Biochemist: Which surface of the target does this nanobody cover?

Structural biologist: The target is a PilZ domain-containing protein from a Gammaproteobacteria bacterium, and the nanobody's CDR2 and CDR3 loops lie across a largely hydrophobic patch of strands and neighbouring loops. All the structures and binding effects here are computed, and would need experiments to confirm them.

Biochemist: The target sequence is: MTNFSDKPFREKRLFPRIVTQCQVLYRTPESKGWNVARLVDFSAIGMRIECDELLLLETPLSLQVKPCEDKVIPAISAEGRVVRCEPNADLRYEIACKLTKVSPA

The starting nanobody is: DVQLVESGGGLVHPGGSLRLSCAASGRTSGISVMGWFRQAPGKDREFVAAIFLTVGIAYYADSVQGRFTISRDNDKNSVYLQMNSLKPEDTAVYYCAAKESYDDNFEPEEFDYWGRGTQVTVSS

This is the structural model for those sequences.
Amino acid sequence: MTNFSDKPFREKRLFPRIVTQCQVLYRTPESKGWNVARLVDFSAIGMRIECDELLLLETPLSLQVKPCEDKVIPAISAEGRVVRCEPNADLRYEIACKLTKVSPA
Amino acid sequence: DVQLVESGGGLVHPGGSLRLSCAASGRTSGISVMGWFRQAPGKDREFVAAIFLTVGIAYYADSVQGRFTISRDNDKNSVYLQMNSLKPEDTAVYYCAAKESYDDNFEPEEFDYWGRGTQVTVSS
């Protein structure tokens, strides 16, 4: 069992993933400011984002989901950590984060 | 300290519907998840449904999936359980529960606060 992708709620998804243009801002402890990523998908305890940099496993992240027209996800502030980082075809990275705290934005 | 108060239980015929409410009061700002459990006579307390309050995402036990819907009203610190297509095996005391921990572990031991329960009886 994995922590994020094997959740019972996920295997019963009517829509395994929502393609969206929602923007997510993220910071690591070493960041001087906010970095931009694209939201790939979201669950209550997890988030996948696509960004331009490699993030090491267990890196703590602060995340801010920006207001989004499709309203798939509310604007939120979250804390989490990297649990998976995989390169994709365009020299970008798909990052899976486990969320440990979520607050309204 | 957090108090949870359930309401809406009662007697209903098979196929009927009931809506349970749970109001939270006290120091509620730390609550991440609220949900419902039930306990039938002679059985262990079992998970029914939970909702993550900030994001509104819900999880259900297999036995109620498609028939029950949990929702929340964060302005009123309340959650609701709409129960449709009720069956005699849904007869139980239903408990509202809340926890501060932000995770998807829905074992009863993980919940910090509990209501006193409300009886739901489904009978001919």
């Amino acid at each position: 069992m994995t922590n994020f992708s094997d959740k019972p709620f996920r295997e019963k998804r009517l829509f395994p993933r929502i393609v969206t243009q929602c923007q997510v801002l993220y910071r690591t402890p070493e960041s001087k400011g906010w970095n931009v990523a694209r939201l790939v998908d979201f669950s209550a305890i997890g988030m996948r984002i696509e960004c331009d940099e490699l993030l090491l496993l267990e890196t703590p992240l602060s995340l801010q989901v920006k207001p989004c027209e499709d309203k798939v996800i509310p604007a939120i502030s979250a804390e989490g950590r990297v649990v998976r980082c995989e390169p994709n075809a365009d020299l970008r990275y798909e990052i899976a984060c486990k969320l440990t705290k979520v607050s309204p934005a | 300290d957090v108090q949870l108060v359930e309401s809406g239980g009662g007697l209903v015929h098979p196929g009927g519907s009931l809506r349970l409410s749970c109001a939270a009061s006290g120091r509620t700002s730390g609550i991440s998840v609220m949900g419902w459990f039930r306990q039938a006579p002679g059985k262990d307390r079992e998970f029914v449904a939970a909702i993550f309050l900030t994001v509104g995402i819900a999880y259900y036990a297999d036995s109620v999936q498609g028939r029950f819907t949990i929702s929340r009203d964060n302005d009123k610190n309340s959650v609701y359980l709409q129960m449709n297509s009720l069956k005699p095996e849904d007869t139980a005391v239903y408990y509202c529960a809340a926890k501060e921990s932000y995770d998807d572990n829905f074992e009863p031991e993980e919940f910090d606060y509990w209501g006193r329960g409300t009886q739901v009886t489904v009978s001919s």

Numbering runs sequentially along each chain, with no antibody scheme. The first mutant changes the binder's phenylalanine 52 to leucine, threonine 54 to valine, alanine 58 to valine and tyrosine 59 to arginine. How does it fare?

Structural biologist: It is predicted to diminish binding sharply, so the starting design remains the incumbent, our best so far. In these CDR2 positions, Phe52 originally rests on the target's Ala44 and Ile45, and Thr54 on its Val102, Ser103 and Pro104. Tyr59 only grazes the target, and Ala58 has no lasting contact. The mutant cannot be placed reliably, so no single substitution can be blamed.

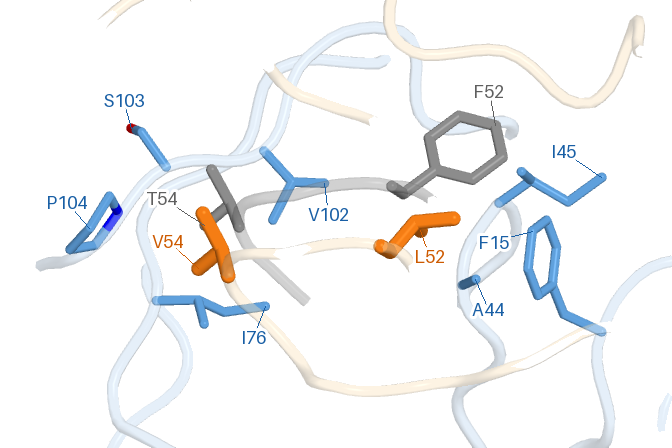
Threonine 54 to valine and phenylalanine 52 to leucine near target Ala44, Ile45 and Val102, with old side chains gray, new ones orange and target residues blue. Only one of the repeated predictions is pictured each time, with dashes for its possible hydrogen bonds; the discussion ignores those that don't recur across predictions.

Biochemist: What about phenylalanine 52 to histidine with isoleucine 57 to threonine?

Structural biologist: That comes out far behind in the prediction. The binder's Phe52 and Ile57 together cover the target's stretch from Phe42 to Ile45. Both replacements are more polar, which probably suits this greasy surface poorly, and no dependable complex emerges.

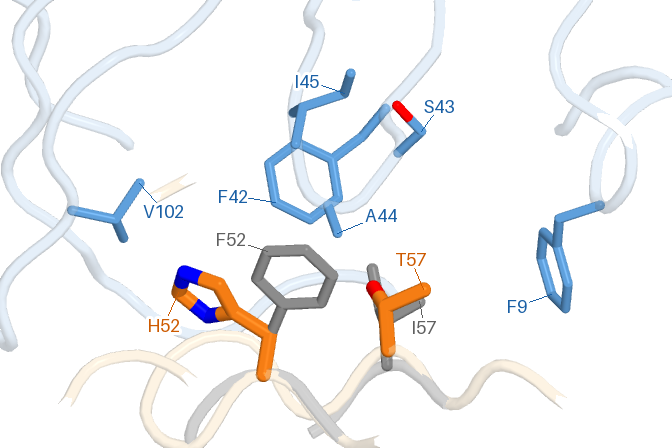
Isoleucine 57 to threonine and phenylalanine 52 to histidine, overlaid on the earlier pose near target Phe42, Ser43, Ala44 and Ile45.

Biochemist: And threonine 54 to valine with phenylalanine 106 to tryptophan?

Structural biologist: This pair is predicted to boost binding and becomes the incumbent. Val54 meets the same target residues as the threonine, Val102 through Pro104, but swaps a hydroxyl for a methyl, which may be easier to bury. Position 106, in CDR3, has no persistent contact before or after. The binder also shifts on the target, so the credit stays with the pair.

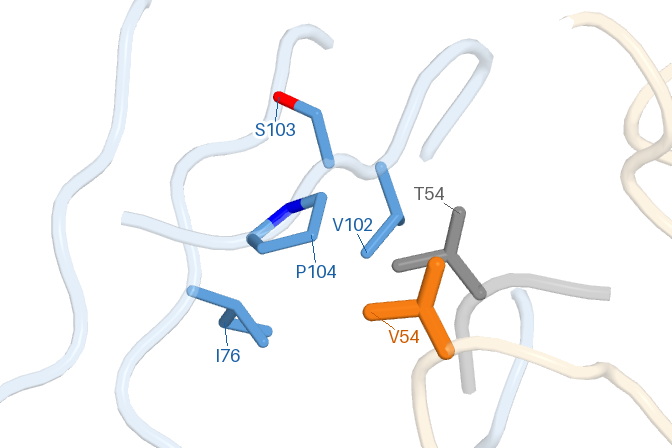
Threonine 54 to valine beside target Val102, Ser103 and Pro104.

Biochemist: What does the binder's tyrosine 102 to arginine do alone?

Structural biologist: It is expected to hurt badly. Tyr102 hydrogen-bonds from CDR3 to the backbone of target Ala44 and lies against Ile45 and the strand from Leu99 to Val102. With arginine, no convincing bound arrangement appears. A flexible, charged chain presumably cannot replace a ring that both fills this site and reaches the backbone.

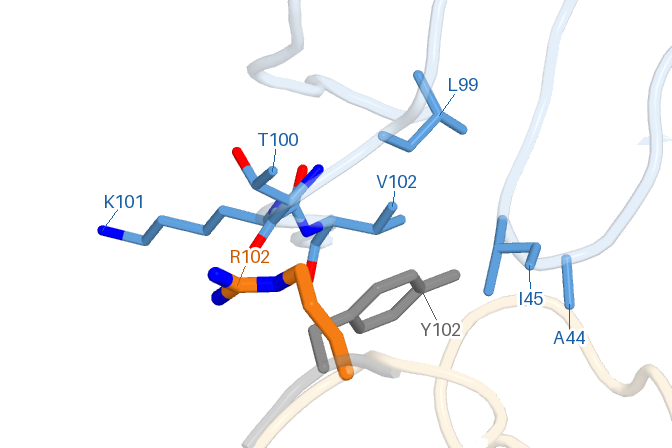
Tyrosine 102 to arginine, overlaid on the earlier pose near target Ala44, Ile45 and Leu99 through Val102.

Biochemist: Next come isoleucine 31 to threonine, valine 55 to phenylalanine, tyrosine 59 to aspartate and serine 101 to glutamate.

Structural biologist: Together they are expected to enhance affinity, and all are carried forward. Where Val55 touches only target Ala44 and Ile76, Phe55 also reaches Phe42, Ile73, Pro74, Leu99 and Val102, apparently filling a hydrophobic pocket. Asp59 gives up the tyrosine's contact with Ala44, stays against Phe15 and forms a salt bridge with target Arg13. Positions 31 and 101 make no regular contact either way.

As the binder resettles, its Phe52 gains target Phe15, its Ile57 leaves Ser43, and its Tyr102 loses packing against Ala44 and Ile45 while keeping the hydrogen bond. The pocket and the salt bridge are plausible causes, but neither is isolated.

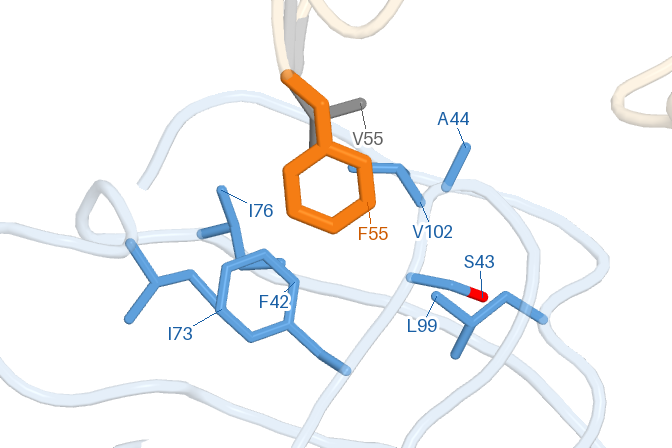
Valine 55 to phenylalanine among target Phe42, Ala44, Ile73, Ile76, Leu99 and Val102.

Biochemist: Now take valine 54 to proline, phenylalanine 55 to methionine, tyrosine 102 to phenylalanine and aspartate 104 to serine.

Structural biologist: The prediction puts that mutant well behind, with its position on the target unresolved. It removes the pocket-filling ring, the hydroxyl of binder Tyr102, and the charge of Asp104, which in this incumbent pairs with target Lys12. Proline also constrains the CDR2 backbone. Any of these could matter.

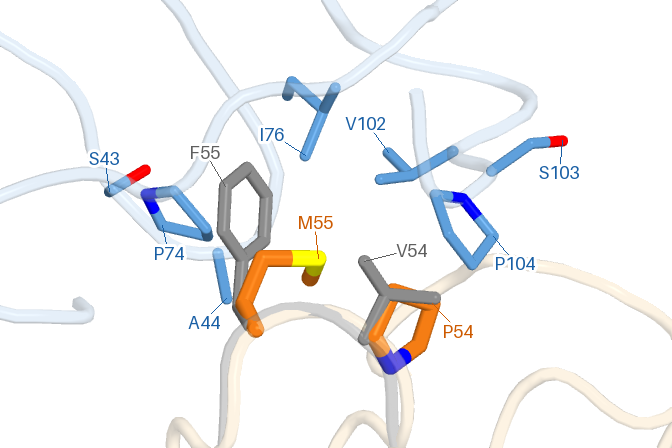
Phenylalanine 55 to methionine and valine 54 to proline, overlaid on the earlier pose near target Ile76, Val102 and Pro104.

Biochemist: How about alanine 58 to proline by itself?

Structural biologist: It is expected to help, and joins the incumbent. Both residues merely brush target Phe15, so their contacts do not explain the gain. Proline may stiffen CDR2 in a useful shape, but that is an inference.

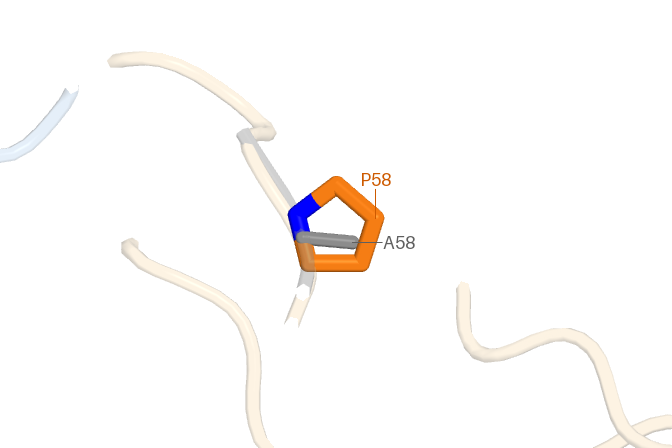
Alanine 58 to proline, with no target residue close enough to be drawn.

Biochemist: And phenylalanine 55 to asparagine with tyrosine 102 to aspartate?

Structural biologist: Those are expected to reduce affinity greatly. The binder's two rings both lean on target Leu99 and Val102. Small polar replacements would probably leave that surface uncovered, and the mutant finds no trustworthy placement.

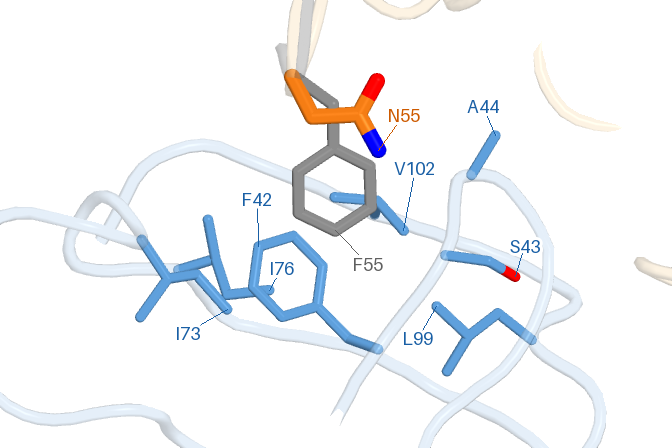
Phenylalanine 55 to asparagine, overlaid on the earlier pose near target Phe42, Ile76, Leu99 and Val102.

Biochemist: What happens with just phenylalanine 55 to lysine?

Structural biologist: Binding is predicted to diminish steeply, and the complex is no longer well defined. Here the loss belongs to position 55 alone. Lysine lacks the ring's broad face and would bring a charge among target Phe42, Ile73, Ile76 and Leu99, which offer nothing to pair with it.

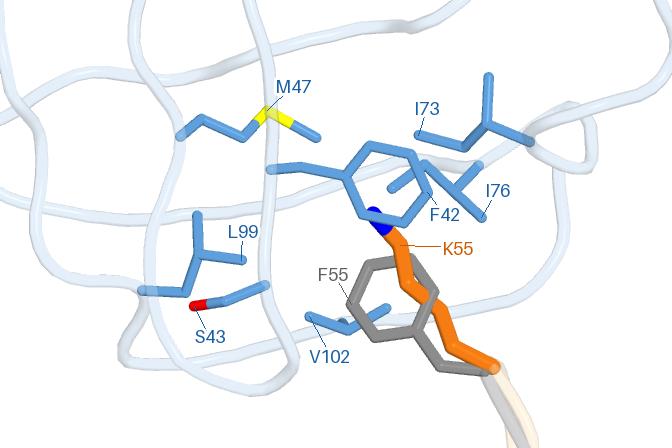
Phenylalanine 55 to lysine, overlaid on the earlier pose near target Phe42, Ile73, Ile76 and Leu99.

Biochemist: Consider valine 54 to serine, phenylalanine 55 to isoleucine, tyrosine 102 to aspartate and aspartate 104 to glutamate.

Structural biologist: That combination is expected to hurt severely, and yields no credible pose. The incumbent's Asp104 now makes a salt bridge and a backbone hydrogen bond with target Arg13, while touching Phe15 and Ile45. Glutamate keeps the charge with a longer reach, but its effect is hidden because the other substitutions all remove nonpolar surface.

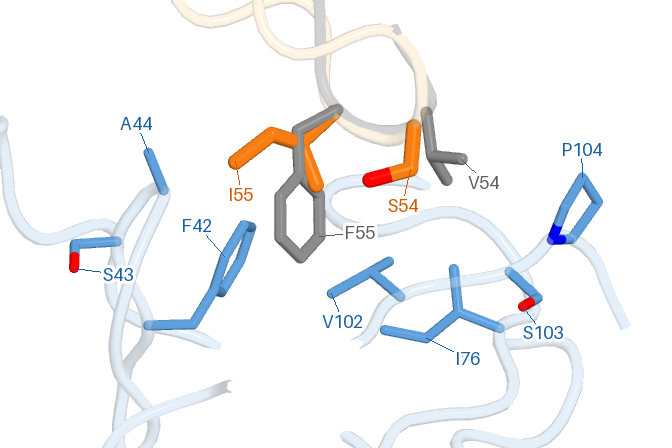
Phenylalanine 55 to isoleucine and valine 54 to serine, overlaid on the earlier pose near target Phe42, Ile76 and Val102.

Biochemist: What of phenylalanine 55 to tyrosine, aspartate 59 to tyrosine, tyrosine 102 to arginine and tryptophan 106 to tyrosine?

Structural biologist: They fall far behind in the prediction, without a settled binding mode. Arginine at binder position 102 is already damaging alone. This mutant also removes the charge that pairs Asp59 with target Arg13 and adds a hydroxyl to the pocket ring. Trp106 only skims Arg13, so there is little contact to lose there.

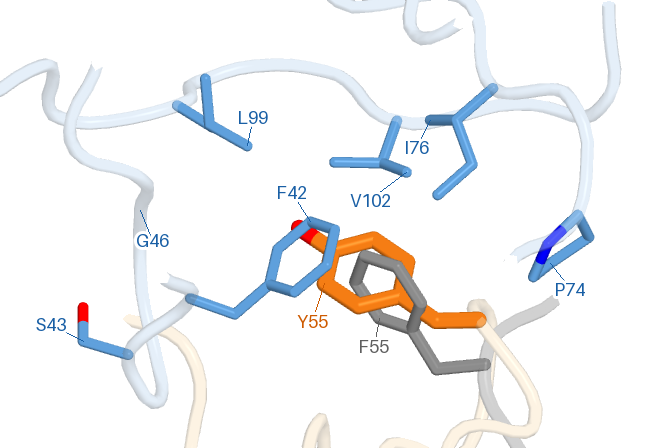
Phenylalanine 55 to tyrosine near target Phe42, Pro74, Ile76 and Leu99.

Biochemist: Then there is phenylalanine 52 to serine, aspartate 59 to glutamine, aspartate 104 to tyrosine and tryptophan 106 to aspartate.

Structural biologist: Expect a large reduction in affinity. Both binder aspartates that pair with target Arg13 disappear, as does the ring covering Phe15, Ala44 and Ile45. The new aspartate at 106 seems unable to compensate, though the mutant's placement is too uncertain to show why.

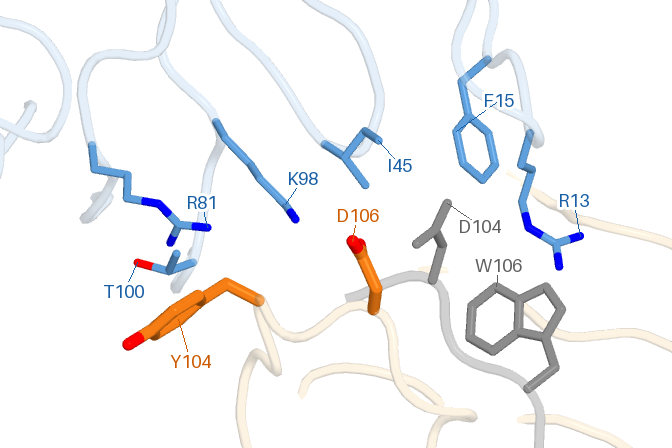
Aspartate 104 to tyrosine and tryptophan 106 to aspartate, overlaid on the earlier pose near target Arg13, Phe15 and Ile45.

Biochemist: And the binder's tyrosine 102 to leucine, with nothing else?

Structural biologist: It is predicted to diminish binding substantially. Leucine still lies along target Leu99 to Val102 and even picks up Ile45, but the hydrogen bond to the Ala44 backbone is gone. Elsewhere, binder Val54 loses target Pro104, Phe55 loses Ile73, and Asp59 no longer nestles against Arg13. Hydrophobic contact alone seems insufficient here; the tyrosine's shape and hydrogen bond may seat the whole interface.

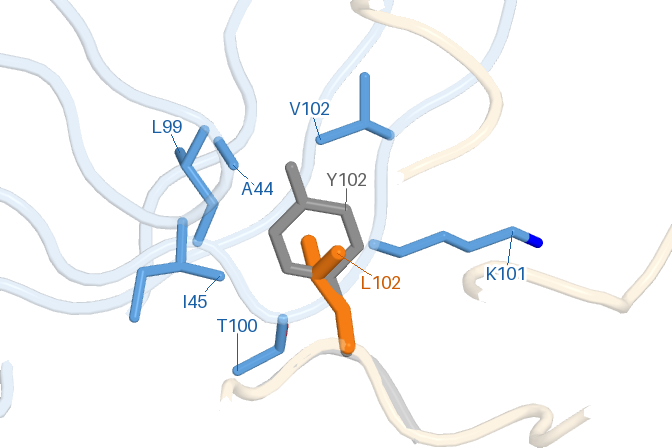
Tyrosine 102 to leucine near target Ala44, Ile45 and Leu99 through Val102, with the old binder overlaid on the new pose.

Biochemist: How do phenylalanine 55 to isoleucine, isoleucine 57 to lysine, aspartate 59 to glutamate and aspartate 104 to leucine compare?

Structural biologist: They come out a long way behind in the prediction, with no reliable docking. Lysine puts a charge where binder Ile57 meets target Phe15 and Ala44, leucine cannot form a salt bridge with Arg13, and the pocket loses its ring. Whether glutamate could serve at 59 remains open.

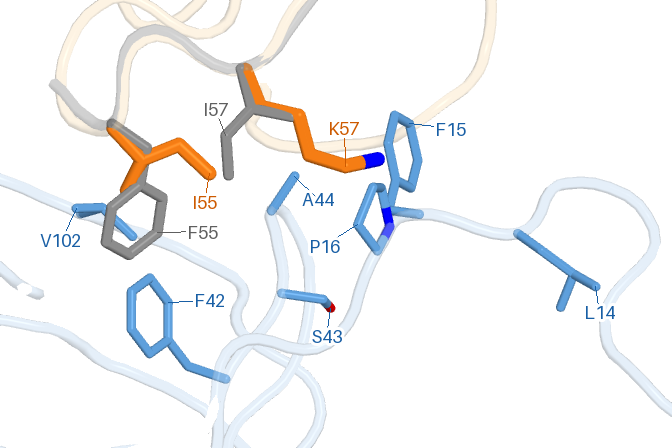
Phenylalanine 55 to isoleucine and isoleucine 57 to lysine, overlaid on the earlier pose near target Phe15, Phe42 and Ala44.

Biochemist: What about phenylalanine 55 to tyrosine, isoleucine 57 to valine, tyrosine 102 to phenylalanine and aspartate 104 to methionine?

Structural biologist: These are expected to hurt considerably, and leave the binding geometry undetermined. The aromatic swaps look mild, but they add a hydroxyl in the nonpolar pocket and remove the one that probably bonds to target Ala44. Methionine also forfeits a salt bridge to Arg13, and valine shortens the side chain against Phe15.

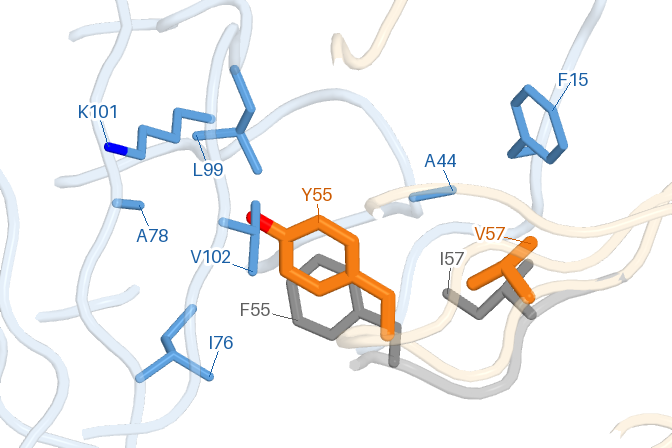
Phenylalanine 55 to tyrosine and isoleucine 57 to valine, overlaid on the earlier pose near target Phe15, Ala44, Ile76 and Leu99.

Biochemist: And valine 54 to asparagine with tyrosine 102 to phenylalanine?

Structural biologist: Affinity is expected to drop sharply, and no clear pose survives. Phenylalanine keeps the ring but has no hydroxyl to offer the target's Ala44 backbone, which fits the leucine result. However, asparagine also puts a polar group beside target Val102 and Pro104, so the hydroxyl's role is not isolated.

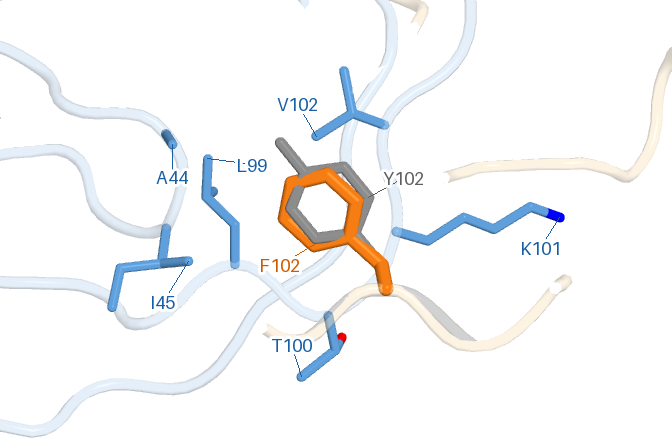
Tyrosine 102 to phenylalanine, overlaid on the earlier pose near target Ala44 and Leu99 through Val102.

Biochemist: Take phenylalanine 52 to tyrosine, valine 54 to threonine, proline 58 to threonine and aspartate 59 to tyrosine.

Structural biologist: That set is predicted to diminish binding markedly, with the binder sitting differently. Thr54 keeps the valine's partners, but Tyr59 loses the salt bridge to target Arg13 and only glances off Ala44. Binder positions 52, 57, 58, 59 and 104 all lose touch with target Phe15, and Phe55 slips from Ile73. The nanobody appears to let go of the edge formed by Arg13 and Phe15.

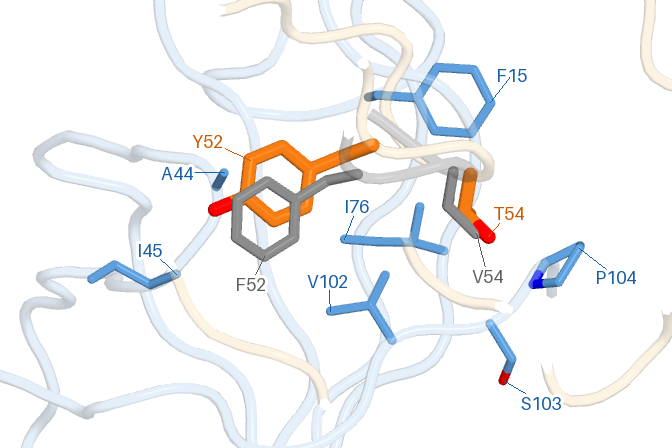
Valine 54 to threonine and phenylalanine 52 to tyrosine near target Phe15, Ala44, Ile45 and Val102.

Biochemist: What about phenylalanine 52 to leucine, phenylalanine 55 to tyrosine, isoleucine 57 to valine and proline 58 to valine?

Structural biologist: The mutant comes out far behind in the prediction, and its placement is doubtful. Smaller side chains at 52 and 57 may cover target Phe15 and Ala44 less well, while the pocket gains a hydroxyl and CDR2 loses its proline. Their separate costs are unknown.

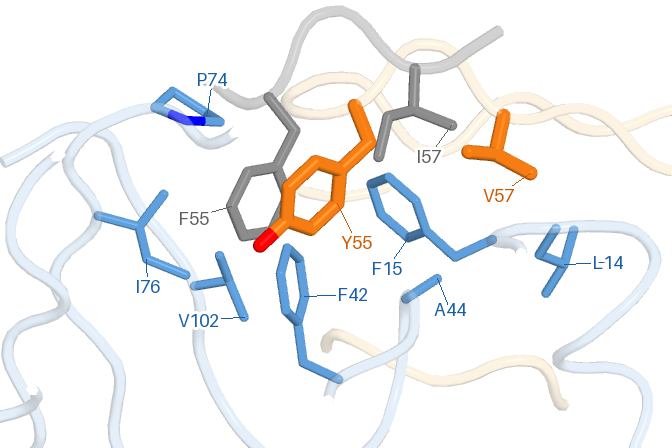
Phenylalanine 55 to tyrosine and isoleucine 57 to valine near target Phe15, Phe42, Ala44 and Ile76.

Biochemist: Which design is best overall?

Structural biologist: The incumbent carrying Thr31, Val54, Phe55, Pro58, Asp59, Glu101 and Trp106. It comes out far ahead of the start in the prediction, although its modelled interface is only moderately confident.

Its sequence is: DVQLVESGGGLVHPGGSLRLSCAASGRTSGTSVMGWFRQAPGKDREFVAAIFLVFGIPDYADSVQGRFTISRDNDKNSVYLQMNSLKPEDTAVYYCAAKEEYDDNWEPEEFDYWGRGTQVTVSS

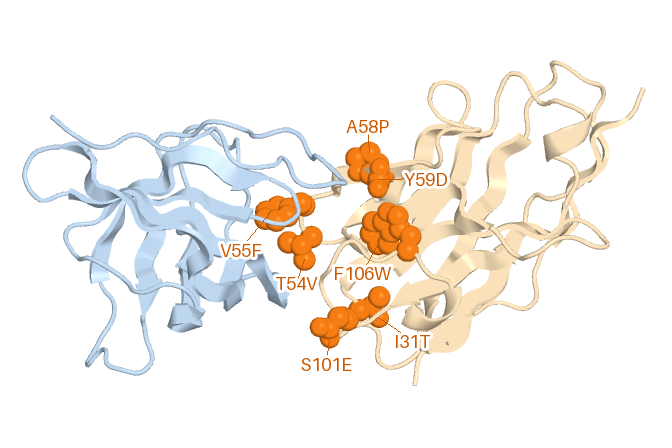
The final complex, with the target pale blue, the binder pale orange and side chains that differ from the start as orange spheres.

Biochemist: So what does this target want from a binder?

Structural biologist: The predictions favor a hydrophobic centre with acidic residues at its edge. The best-supported binder positions are Phe55, in the pocket lined by target Phe42, Ile73, Ile76 and Leu99, and Tyr102, lying along Leu99 to Val102 and hydrogen-bonding to the Ala44 backbone. Proline is favored at 58, perhaps for loop shape.

On evidence from combined substitutions, they also favor nonpolar Phe52 and Ile57 over target Phe15 and Ala44, Val54 against Val102 through Pro104, and Asp59 and Asp104 paired with Arg13. They argue against putting charge into the pocket, replacing the binder's Tyr102 even with hydrophobic leucine, making the CDR2 contact residues smaller or more polar, and removing the acids beside Arg13.